# Editing a minibinder against the copper chaperone PCu(A)C

The target was the copper chaperone PCu(A)C from Sphingobium.

Target sequence: MRSLLTTLLPAIGLIALTGCEKAPLYVDKATIRLSPNPETPSAGYFTVHGGSDPVTLRDVTSEAAIRVEMHDSVMKNGMMSMQRLDSVDIPAKSVVKFEPGGRHLMIWKVNPGIAATGKVTLTFIFSNGDRILVDAAVQKTGEAAPKDNGMGNMGNMTH

Starting binder sequence: DEYETGFRALAEAKAAGEVEETRYGDTDVTYRVRDPDDPSKTYVFRFLIDEDGNEIFEYMYVE

Co-folded model of the target and the binder:
């Protein structure tokens, strides 16, 4: 009695082809540390995960703010300083962080009504033409830094 | 540039005990320093305070 199950080699080959899919370009862990005074800038942080191809982060914008700038903390002549970034290179499959003490956003005049919802949408504009929208979690000045930015079960929000 | 001028002004004001400081809980501190050569400029520095009490520079702006 001959089994035809040994002819499944084509299916195994198809599985191998799926391993050639492109890695996604994405942004996570987005937060805004809201200034205590809406007339002064807020700080923004996030992580960019490079896809299969290198890209450049050209700009970050928000409809909830009048101006967003990218900056880095640098050392000049043994003294801390700050440098505006016009763009940020994102190598393929890299992890590029904006975090306190390093690269950050300065975000001017965040709309208080939008910030009160707890989320502000940021638009990330890349050299390959991608526009990625991410909700940044709002943290007020004087609050502990947020934990993982992932949203778990929200089933109790209707309380 | 203004960032270097601001950081130098902050260092001098701290050494002289003349910096204006505002603390927000245990997680944030703001320093305000007037430009010693231009009374129309105030440098505002924001720092995070980590769990060990270290100040981590966030950003500076001019008012």
């Amino acid at each position: 009695m001959r089994s035809l199950l040994t002819t499944l080699l084509p299916a195994i080959g198809l599985i191998a082809l799926t391993g050639c899919e492109k890695a996604p370009l994405y942004v996570d862990k987005a937060t805004i540390r809201l200034s205590p005074n809406p007339e002064t800038p807020s700080a923004g942080y996030f992580t960019v995960h490079g896809g299969s191809d290198p890209v450049t982060l050209r700009d970050v914008t928000s409809e909830a703010a009048i101006r967003v700038e990218m900056h880095d903390s640098v050392m000049k002549n043994g003294m801390m300083s700050m440098q505006r970034l016009d763009s940020v290179d994102i190598p393929a499959k890299s992890v590029v962080k904006f975090e306190p003490g390093g690269r950050h956003l300065m975000i001017w005049k965040v709309n208080p009504g939008i910030a009160a919802t707890g989320k502000v949408t940021l638009t990330f504009i890349f050299s390959n033409g991608d526009r990625i929208l991410v909700d940044a979690a709002v943290q007020k000045t004087g609050e502990a830094a947020p934990k993982d930015n992932g949203m778990g079960n929200m089933g109790n929000m209707t309380h | 540039d203004e960032y270097e001028t601001g950081f130098r002004a902050l260092a001098e004001a701290k050494a002289a005990g003349e910096v204006e400081e505002t603390r927000y809980g245990d997680t944030d501190v703001t320093y305000r320093v007037r430009d010693p050569d231009d009374p129309s400029k105030t440098y505002v520095f924001r720092f995070l305070i980590d769990e060990d009490g270290n100040e981590i520079f966030e950003y500076m702006y001019v008012e």

All structures and binding outcomes here come from computation, and none was measured in an experiment.

## 1. T27->L + E58->T + Y61->F

The binder edits T27->L + E58->T + Y61->F were predicted to be strongly deleterious. The mutant could not be placed reliably on the target. In the starting binder, E58 on strand 4 formed a salt bridge with target R33 and a hydrogen bond with target Y45, which threonine was probably too short to keep. Binder T27 had hydrogen-bonded to the backbone of target G142, and binder Y61 had rested on target T40 and P41, so any of the edits could have contributed.

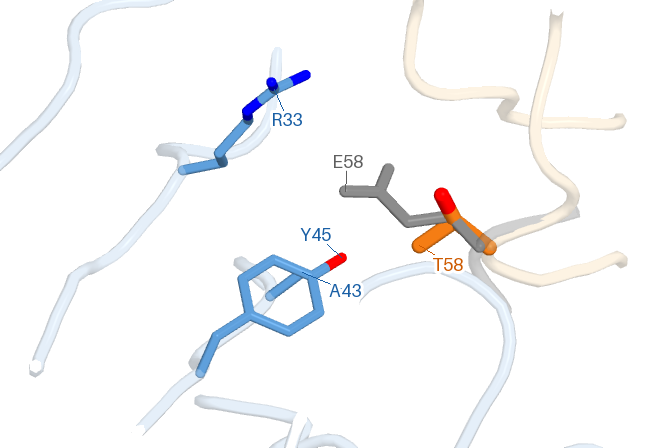
Binder edit E58->T near target R33, A43 and Y45, with the old side chain gray, the new one orange and target residues blue. Throughout, dashed lines are the polar contacts of just the one model drawn; the text counts only contacts that most of the models share.

## 2. F57->M

F57->M was predicted to be neutral, and the starting design remained the running best. On binder strand 4, phenylalanine had lain against target M80 and M82. Methionine kept the M80 contact and the backbone hydrogen bond to target G101, suggesting that a flexible hydrophobic chain could stand in for the ring.

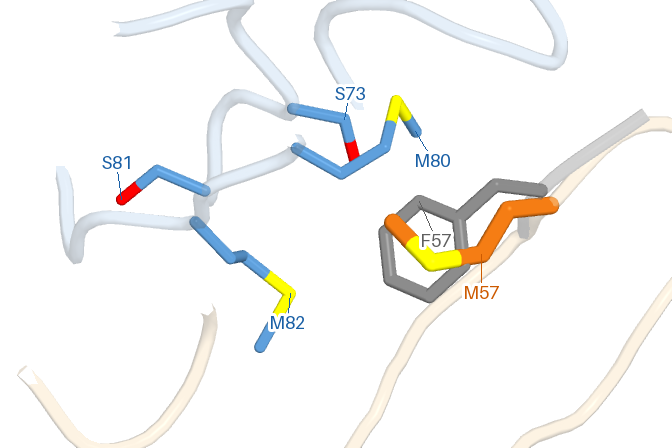
Binder edit F57->M beside target S73, M80, S81 and M82.

## 3. E58->Y + Y59->H + M60->Y

With E58->Y + Y59->H + M60->Y, computed binding fell sharply. No dependable complex emerged after this rewrite of binder strand 4. Position 58 lost the charge that paired with target R33, and a smaller, more polar ring replaced Y59, which had covered target P41, A43, M82 and M106. Binder M60 had only grazed the target.

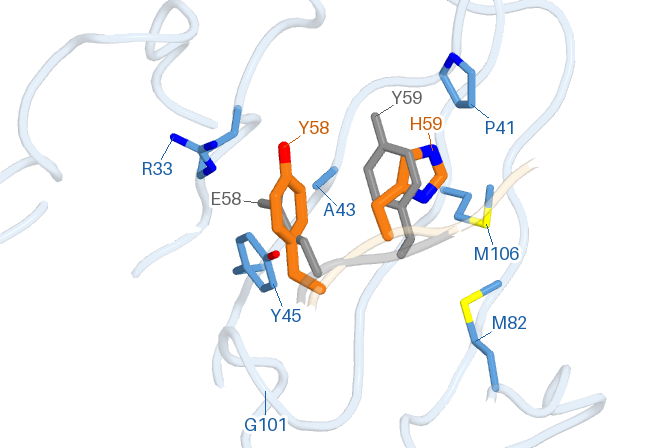
Binder edits E58->Y + Y59->H overlaid on the earlier pose, near target R33, P41, Y45 and M106.

## 4. Y3->G

The Y3->G mutant ranked lower in predicted binding. Tyrosine on binder helix 1 had leaned on target M82, which glycine hardly reached, and binder D1 lost its salt bridge to target K76. Removing the ring probably cost hydrophobic contact, and glycine may also have loosened the helix.

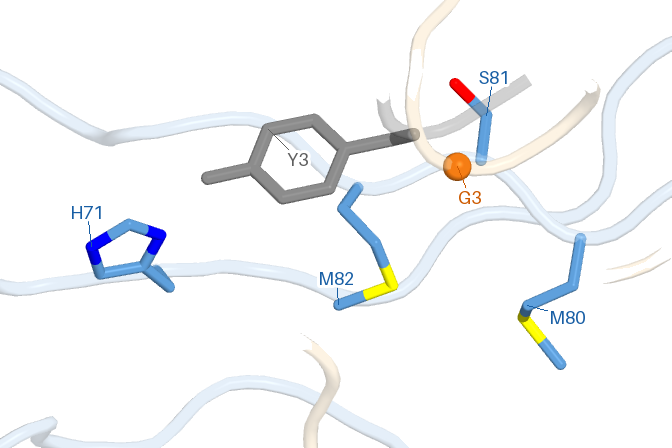
Binder edit Y3->G near target H71, M80, S81 and M82.

## 5. F7->I + F57->W + Y61->V

The predicted effect of F7->I + F57->W + Y61->V was strongly negative. The binding position became uncertain. Binder F7, on helix 1, and F57 had both met target M80, while binder Y61 lay over target T40 and P41. Shrinking two rings and enlarging another may have spoiled the fit to these surfaces.

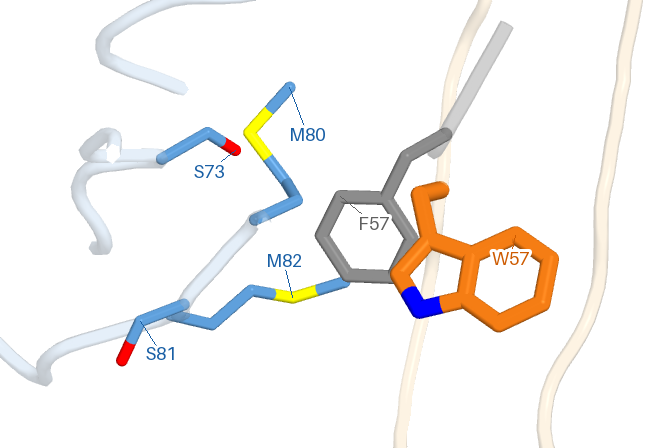
Binder edit F57->W beside target S73, M80, S81 and M82.

## 6. F7->L + D28->R + L48->F

F7->L + D28->R + L48->F was predicted to diminish binding greatly. No trustworthy pose remained. D28, on binder strand 2, had formed a salt bridge with target R33, so arginine there plausibly turned attraction into repulsion. However, the mutant also enlarged binder L48, next to target R33 and P100, and removed the binder F7 ring from target M79, M80 and S81.

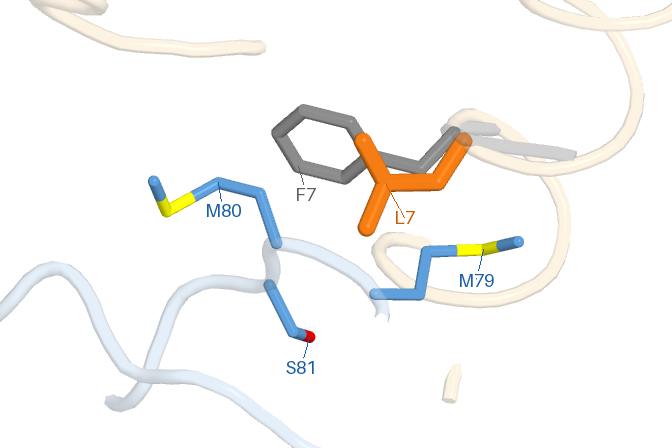
Binder edit F7->L overlaid on the earlier pose, near target M79, M80 and S81.

## 7. E4->D

Computed binding went far down with E4->D. Glutamate on binder helix 1 had lain alongside target K76, and although aspartate kept the charge, the mutant had no reliable placement. Aspartate is shorter and less suited to helices, which may have mattered, but the contacts did not explain so large a drop.

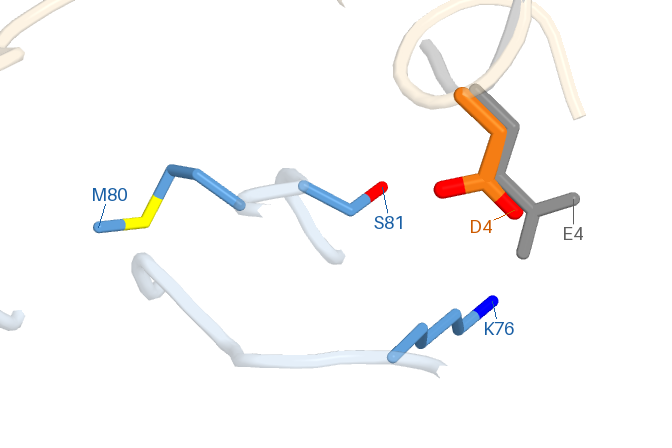
Binder edit E4->D overlaid on the earlier pose, near target K76, M80 and S81.

## 8. E63->V

E63->V left computed binding about where it was, and the edit was not kept. The binder's last residue had only brushed target T40, and valine made no lasting contact. Other contacts shifted without a net effect, so this position seemed peripheral.

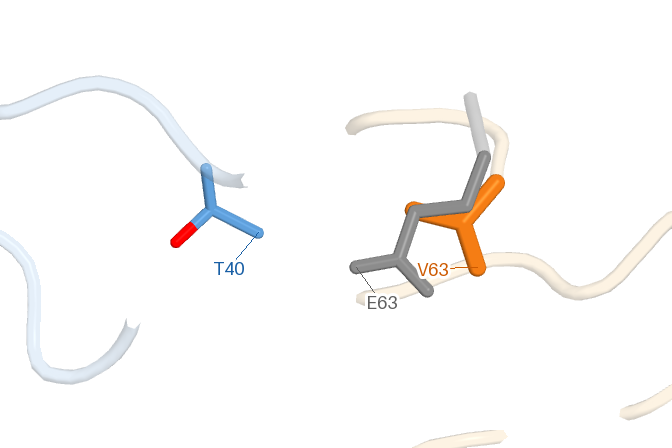
Binder edit E63->V near target T40.

## 9. T27->S + L48->S + F57->A

T27->S + L48->S + F57->A ranked far lower in predicted binding. Binder S27 still hydrogen-bonded to the backbone of target G142. But S48, on binder strand 3, no longer lay against target P100 and scarcely reached R33, while binder A57 only skimmed target M80, M82 and G101. Lost hydrophobic bulk was a likely cause, though no edit was tested alone.

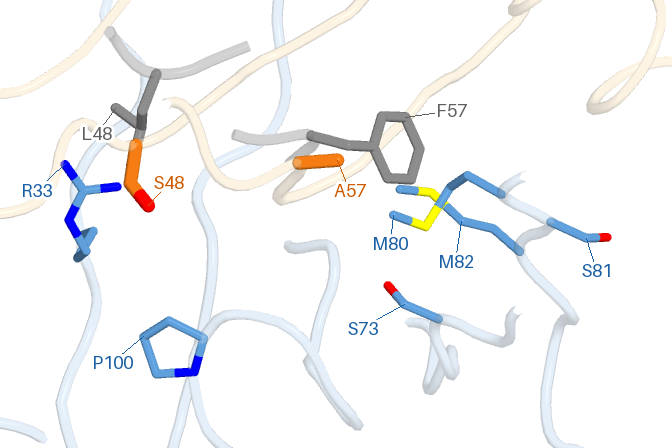
Binder edits F57->A + L48->S near target R33, M80, M82 and P100.

## 10. E4->L + F57->M + Y59->W

E4->L + F57->M + Y59->W was predicted to boost binding, and this mutant became the running best. Binder L4 traded glutamate's contact with target K76 for one with M79, a good partner for a nonpolar chain, and made a backbone hydrogen bond to target S81. Binder W59 covered target T40, P41 and M106, keeping the hydrogen bond to the P41 backbone. Binder M57 touched target S73, M80 and M82.

Nearby, binder M60 settled against target M82, and binder Y61 reached target M106 and W108. Since F57->M alone had been neutral, the gain probably involved L4, W59 or the combination.

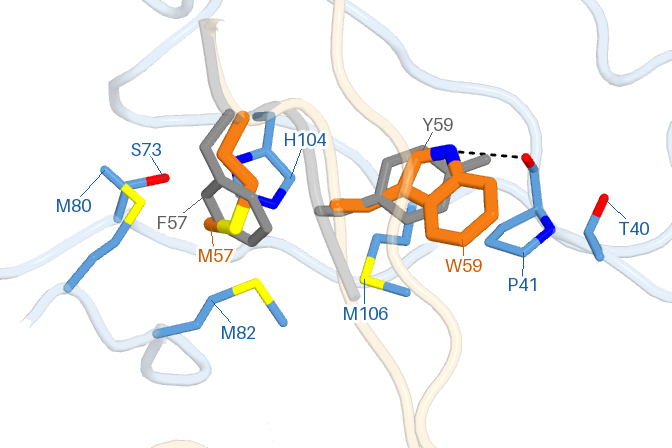
Binder edits Y59->W + F57->M among target T40, P41, M80, M82 and M106.

## 11. M60->V

The predicted effect of M60->V was positive, and the edit joined the running best. Valine met target M82 just as methionine had, and binder D1 gained a hydrogen bond to target S81. Branched at its beta carbon, valine favors strands and may have steadied binder strand 4.

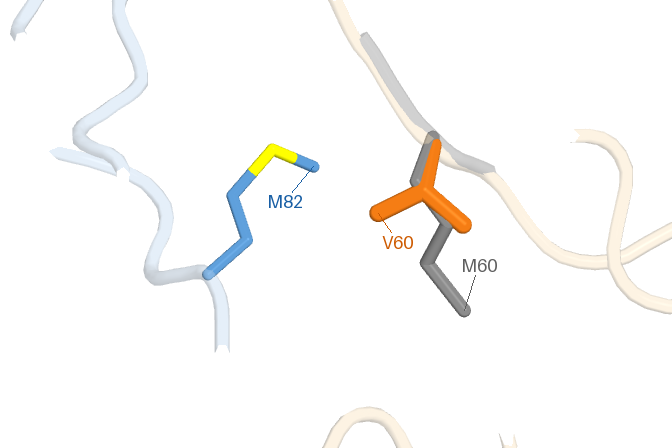
Binder edit M60->V beside target M82.

## 12. R8->W + Y24->D + R46->Q + E58->Q

R8->W + Y24->D + R46->Q + E58->Q sent computed binding steeply down. The mutant lacked a credible pose. Binder R8 and R46 had made only glancing contacts, so the likelier causes were losing the Y24 ring, which lay on target P36 and G142 from binder strand 1, and losing the E58 charge opposite target R33.

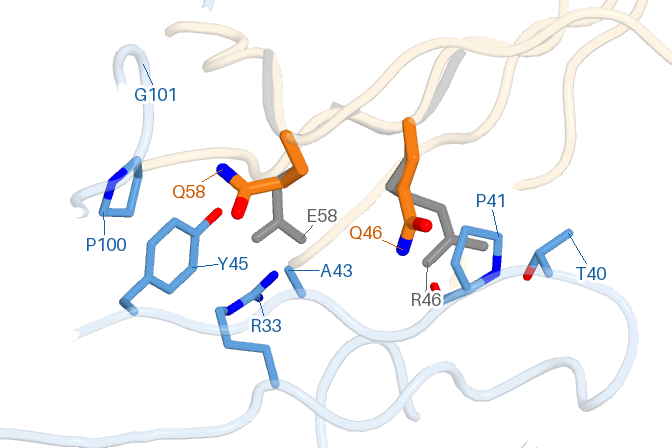
Binder edits E58->Q + R46->Q overlaid on the earlier pose, near target R33, T40, P41 and Y45.

## 13. D1->A + L4->S + F7->L + E58->D

D1->A + L4->S + F7->L + E58->D was predicted to be highly deleterious. Its placement was unresolved. The first three edits removed the binder's salt bridge to target K76 and trimmed the side chains facing target M79, M80 and S81. Binder D58 kept its charge but may have been too short to engage both target R33 and Y45.

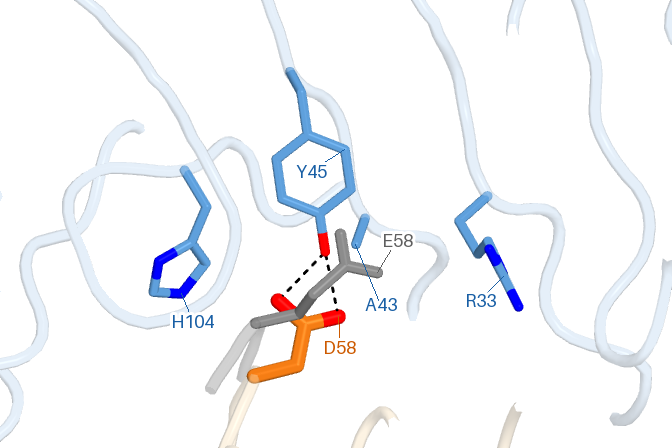
Binder edit E58->D near target R33, A43, Y45 and H104.

## 14. R8->K + D28->S + E58->K

For R8->K + D28->S + E58->K, the predicted effect was severely negative. No convincing complex formed in the model. Binder D28 and E58 had both paired with target R33, and the mutant replaced them with a neutral residue and a positive one. That probably mattered more than the conservative edit at binder R8, which only grazed target M79.

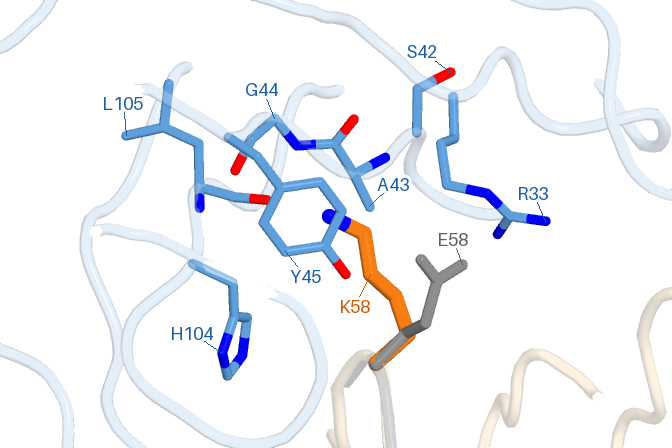
Binder edit E58->K overlaid on the earlier pose, near target R33, A43, Y45 and H104.

## 15. F7->W + M57->R + E58->N + Y61->W

F7->W + M57->R + E58->N + Y61->W ranked far below the running best in predicted binding. The pose was again unreliable. Binder R57 brought a charge to a site lined by target M80 and M82, and binder N58 could not form a salt bridge with target R33. The tryptophans added bulk where binder F7 had met target M80 and binder Y61 had met target P41. Their separate effects were unknown.

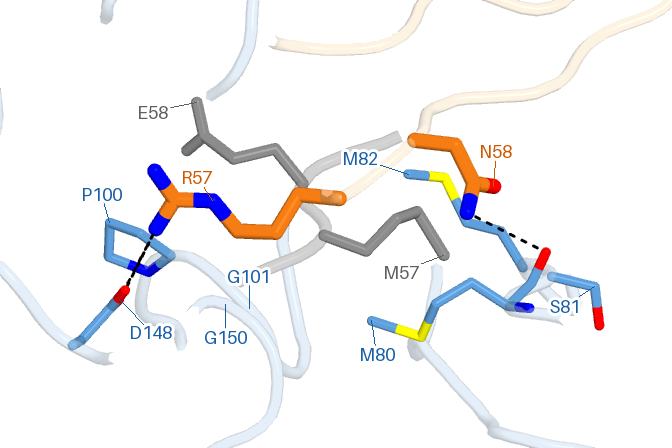
Binder edits M57->R + E58->N near target M80, M82, P100 and G101.

## 16. Y3->N + D28->S + Y61->F

Computed binding went down with Y3->N + D28->S + Y61->F. Binder N3 barely reached target M82, and binder S28 gave up the salt bridge to target R33 and most contact with target T141. Binder F61 still lay against target P41, M106 and W108 and added T40, so the other two edits were the likelier causes.

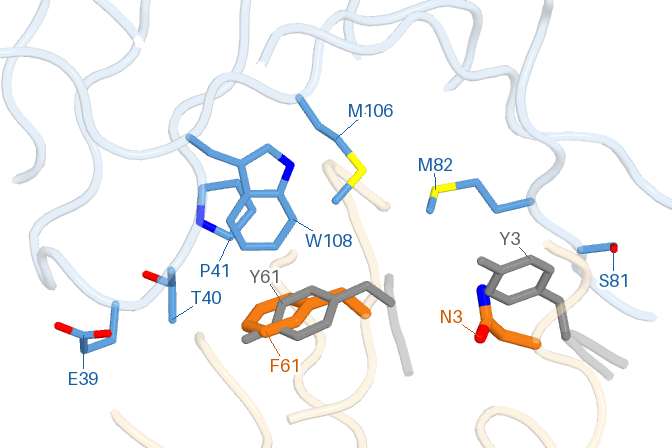
Binder edits Y61->F + Y3->N near target T40, P41, M82, M106 and W108.

## 17. E18->T + D35->N + R46->N + F47->Y

E18->T + D35->N + R46->N + F47->Y was predicted to be beneficial, and all four edits entered the running best. None of the new residues, in binder loops (18 and 35) or strand 3 (46 and 47), held a stable target contact. The old R46 had only brushed target S35 and P36.

Elsewhere, binder G25 gained a backbone hydrogen bond with target E143, and binder T27 gained one with target R33 along with contact to T141. Binder M57 lost touch with target S73. The benefit may have been indirect, through a change in how the binder sat, and could not be assigned to one edit.

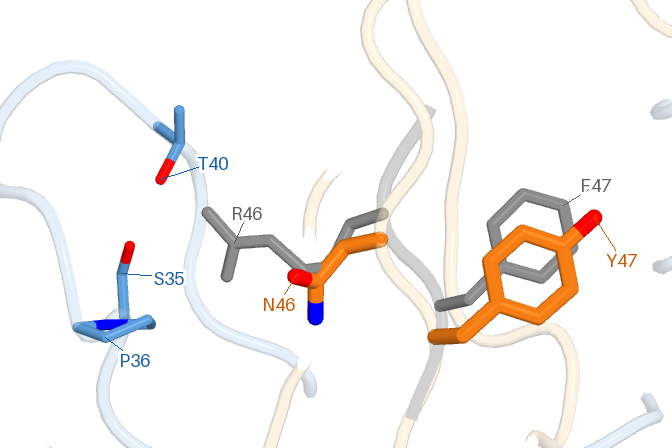
Binder edits R46->N + F47->Y near target S35, P36 and T40.

## 18. E58->Q

E58->Q on its own was predicted to diminish binding. Glutamine kept hydrogen bonds to target R33 and Y45 and the backbone bond to target H104, but the salt bridge was gone. Binder T27 also lost its links to target R33 and T141. Because glutamine closely matches glutamate in shape, this result pointed to the negative charge itself.

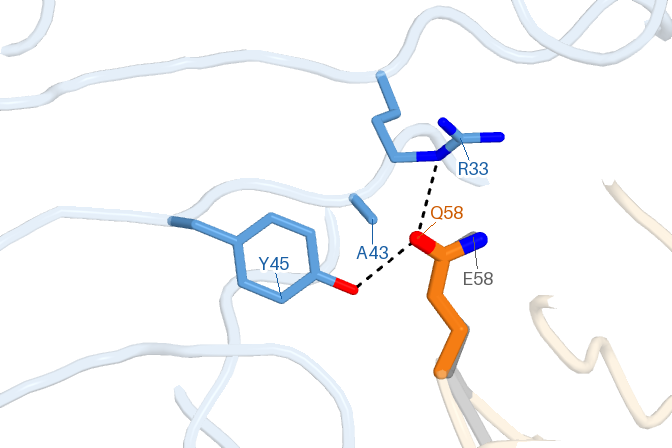
Binder edit E58->Q beside target R33, A43 and Y45.

## 19. Y3->L + F7->L + Y24->W + T27->V

Y3->L + F7->L + Y24->W + T27->V caused a large fall in computed binding. The mutant found no well-defined position. Binder helix 1 lost its rings against target M80, S81 and M82. Tryptophan enlarged binder Y24, which had fitted along target P36 and G142 to A144, and valine removed the hydroxyl of binder T27, the likely partner of the target G142 backbone. Any of these could have contributed.

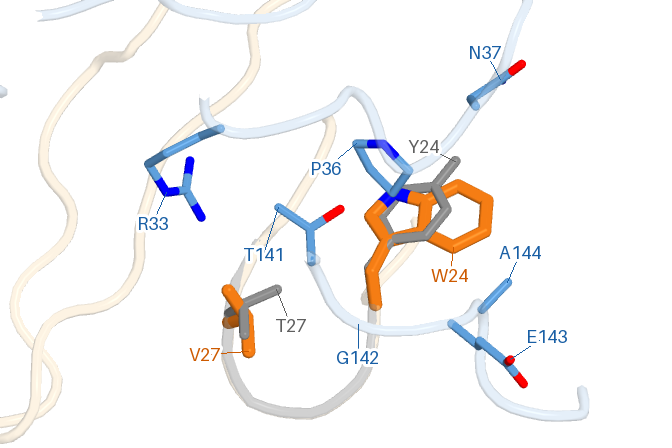
Binder edits Y24->W + T27->V overlaid on the earlier pose, near target R33, P36 and T141 to A144.

## The final design and what the target wants

The best design overall was mutant 17, carrying E4->L + E18->T + D35->N + R46->N + F47->Y + F57->M + Y59->W + M60->V. It ranked far above the start in predicted binding, with a confidently modelled interface.

Final binder sequence: DEYLTGFRALAEAKAAGTVEETRYGDTDVTYRVRNPDDPSKTYVFNYLIDEDGNEIMEWVYVE

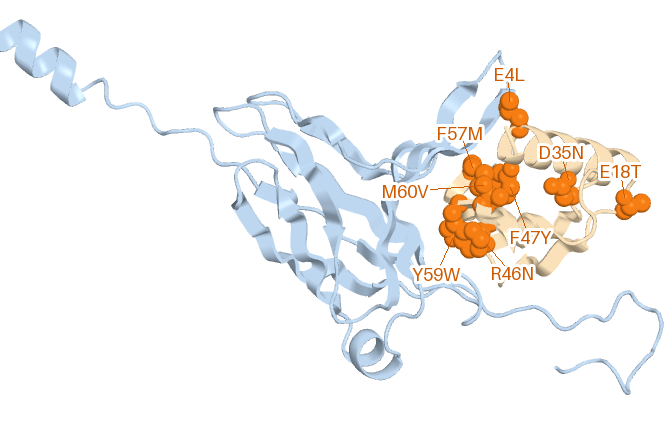
The whole final complex, with the target pale blue, the binder pale orange and side chains that differ from the start as orange spheres.

The predictions favored acidic side chains around target R33. Binder E58, which also bonded to target Y45, had the firmest support: every mutant that replaced it ranked lower, including glutamine alone. Binder D28 shared that arginine and L48 lay between it and target P100, though both were edited only in combinations.

Against target M79 to M82, the predictions favored hydrophobic binder residues: rings at 3 and 7, leucine at 4, methionine or phenylalanine at 57 and valine at 60. Over target T40, P41 and M106, they favored aromatics, with W59 and Y61 in the best design. Binder Y24 and the hydroxyl-bearing T27 held the target loop from T141 to A144.

The edits to avoid, by these predictions, were glycine at binder position 3, aspartate at 4 and any loss of charge at 58. Evidence from combined edits also argued against positive charges facing target R33, small side chains at binder 48 and 57, and replacing binder F7.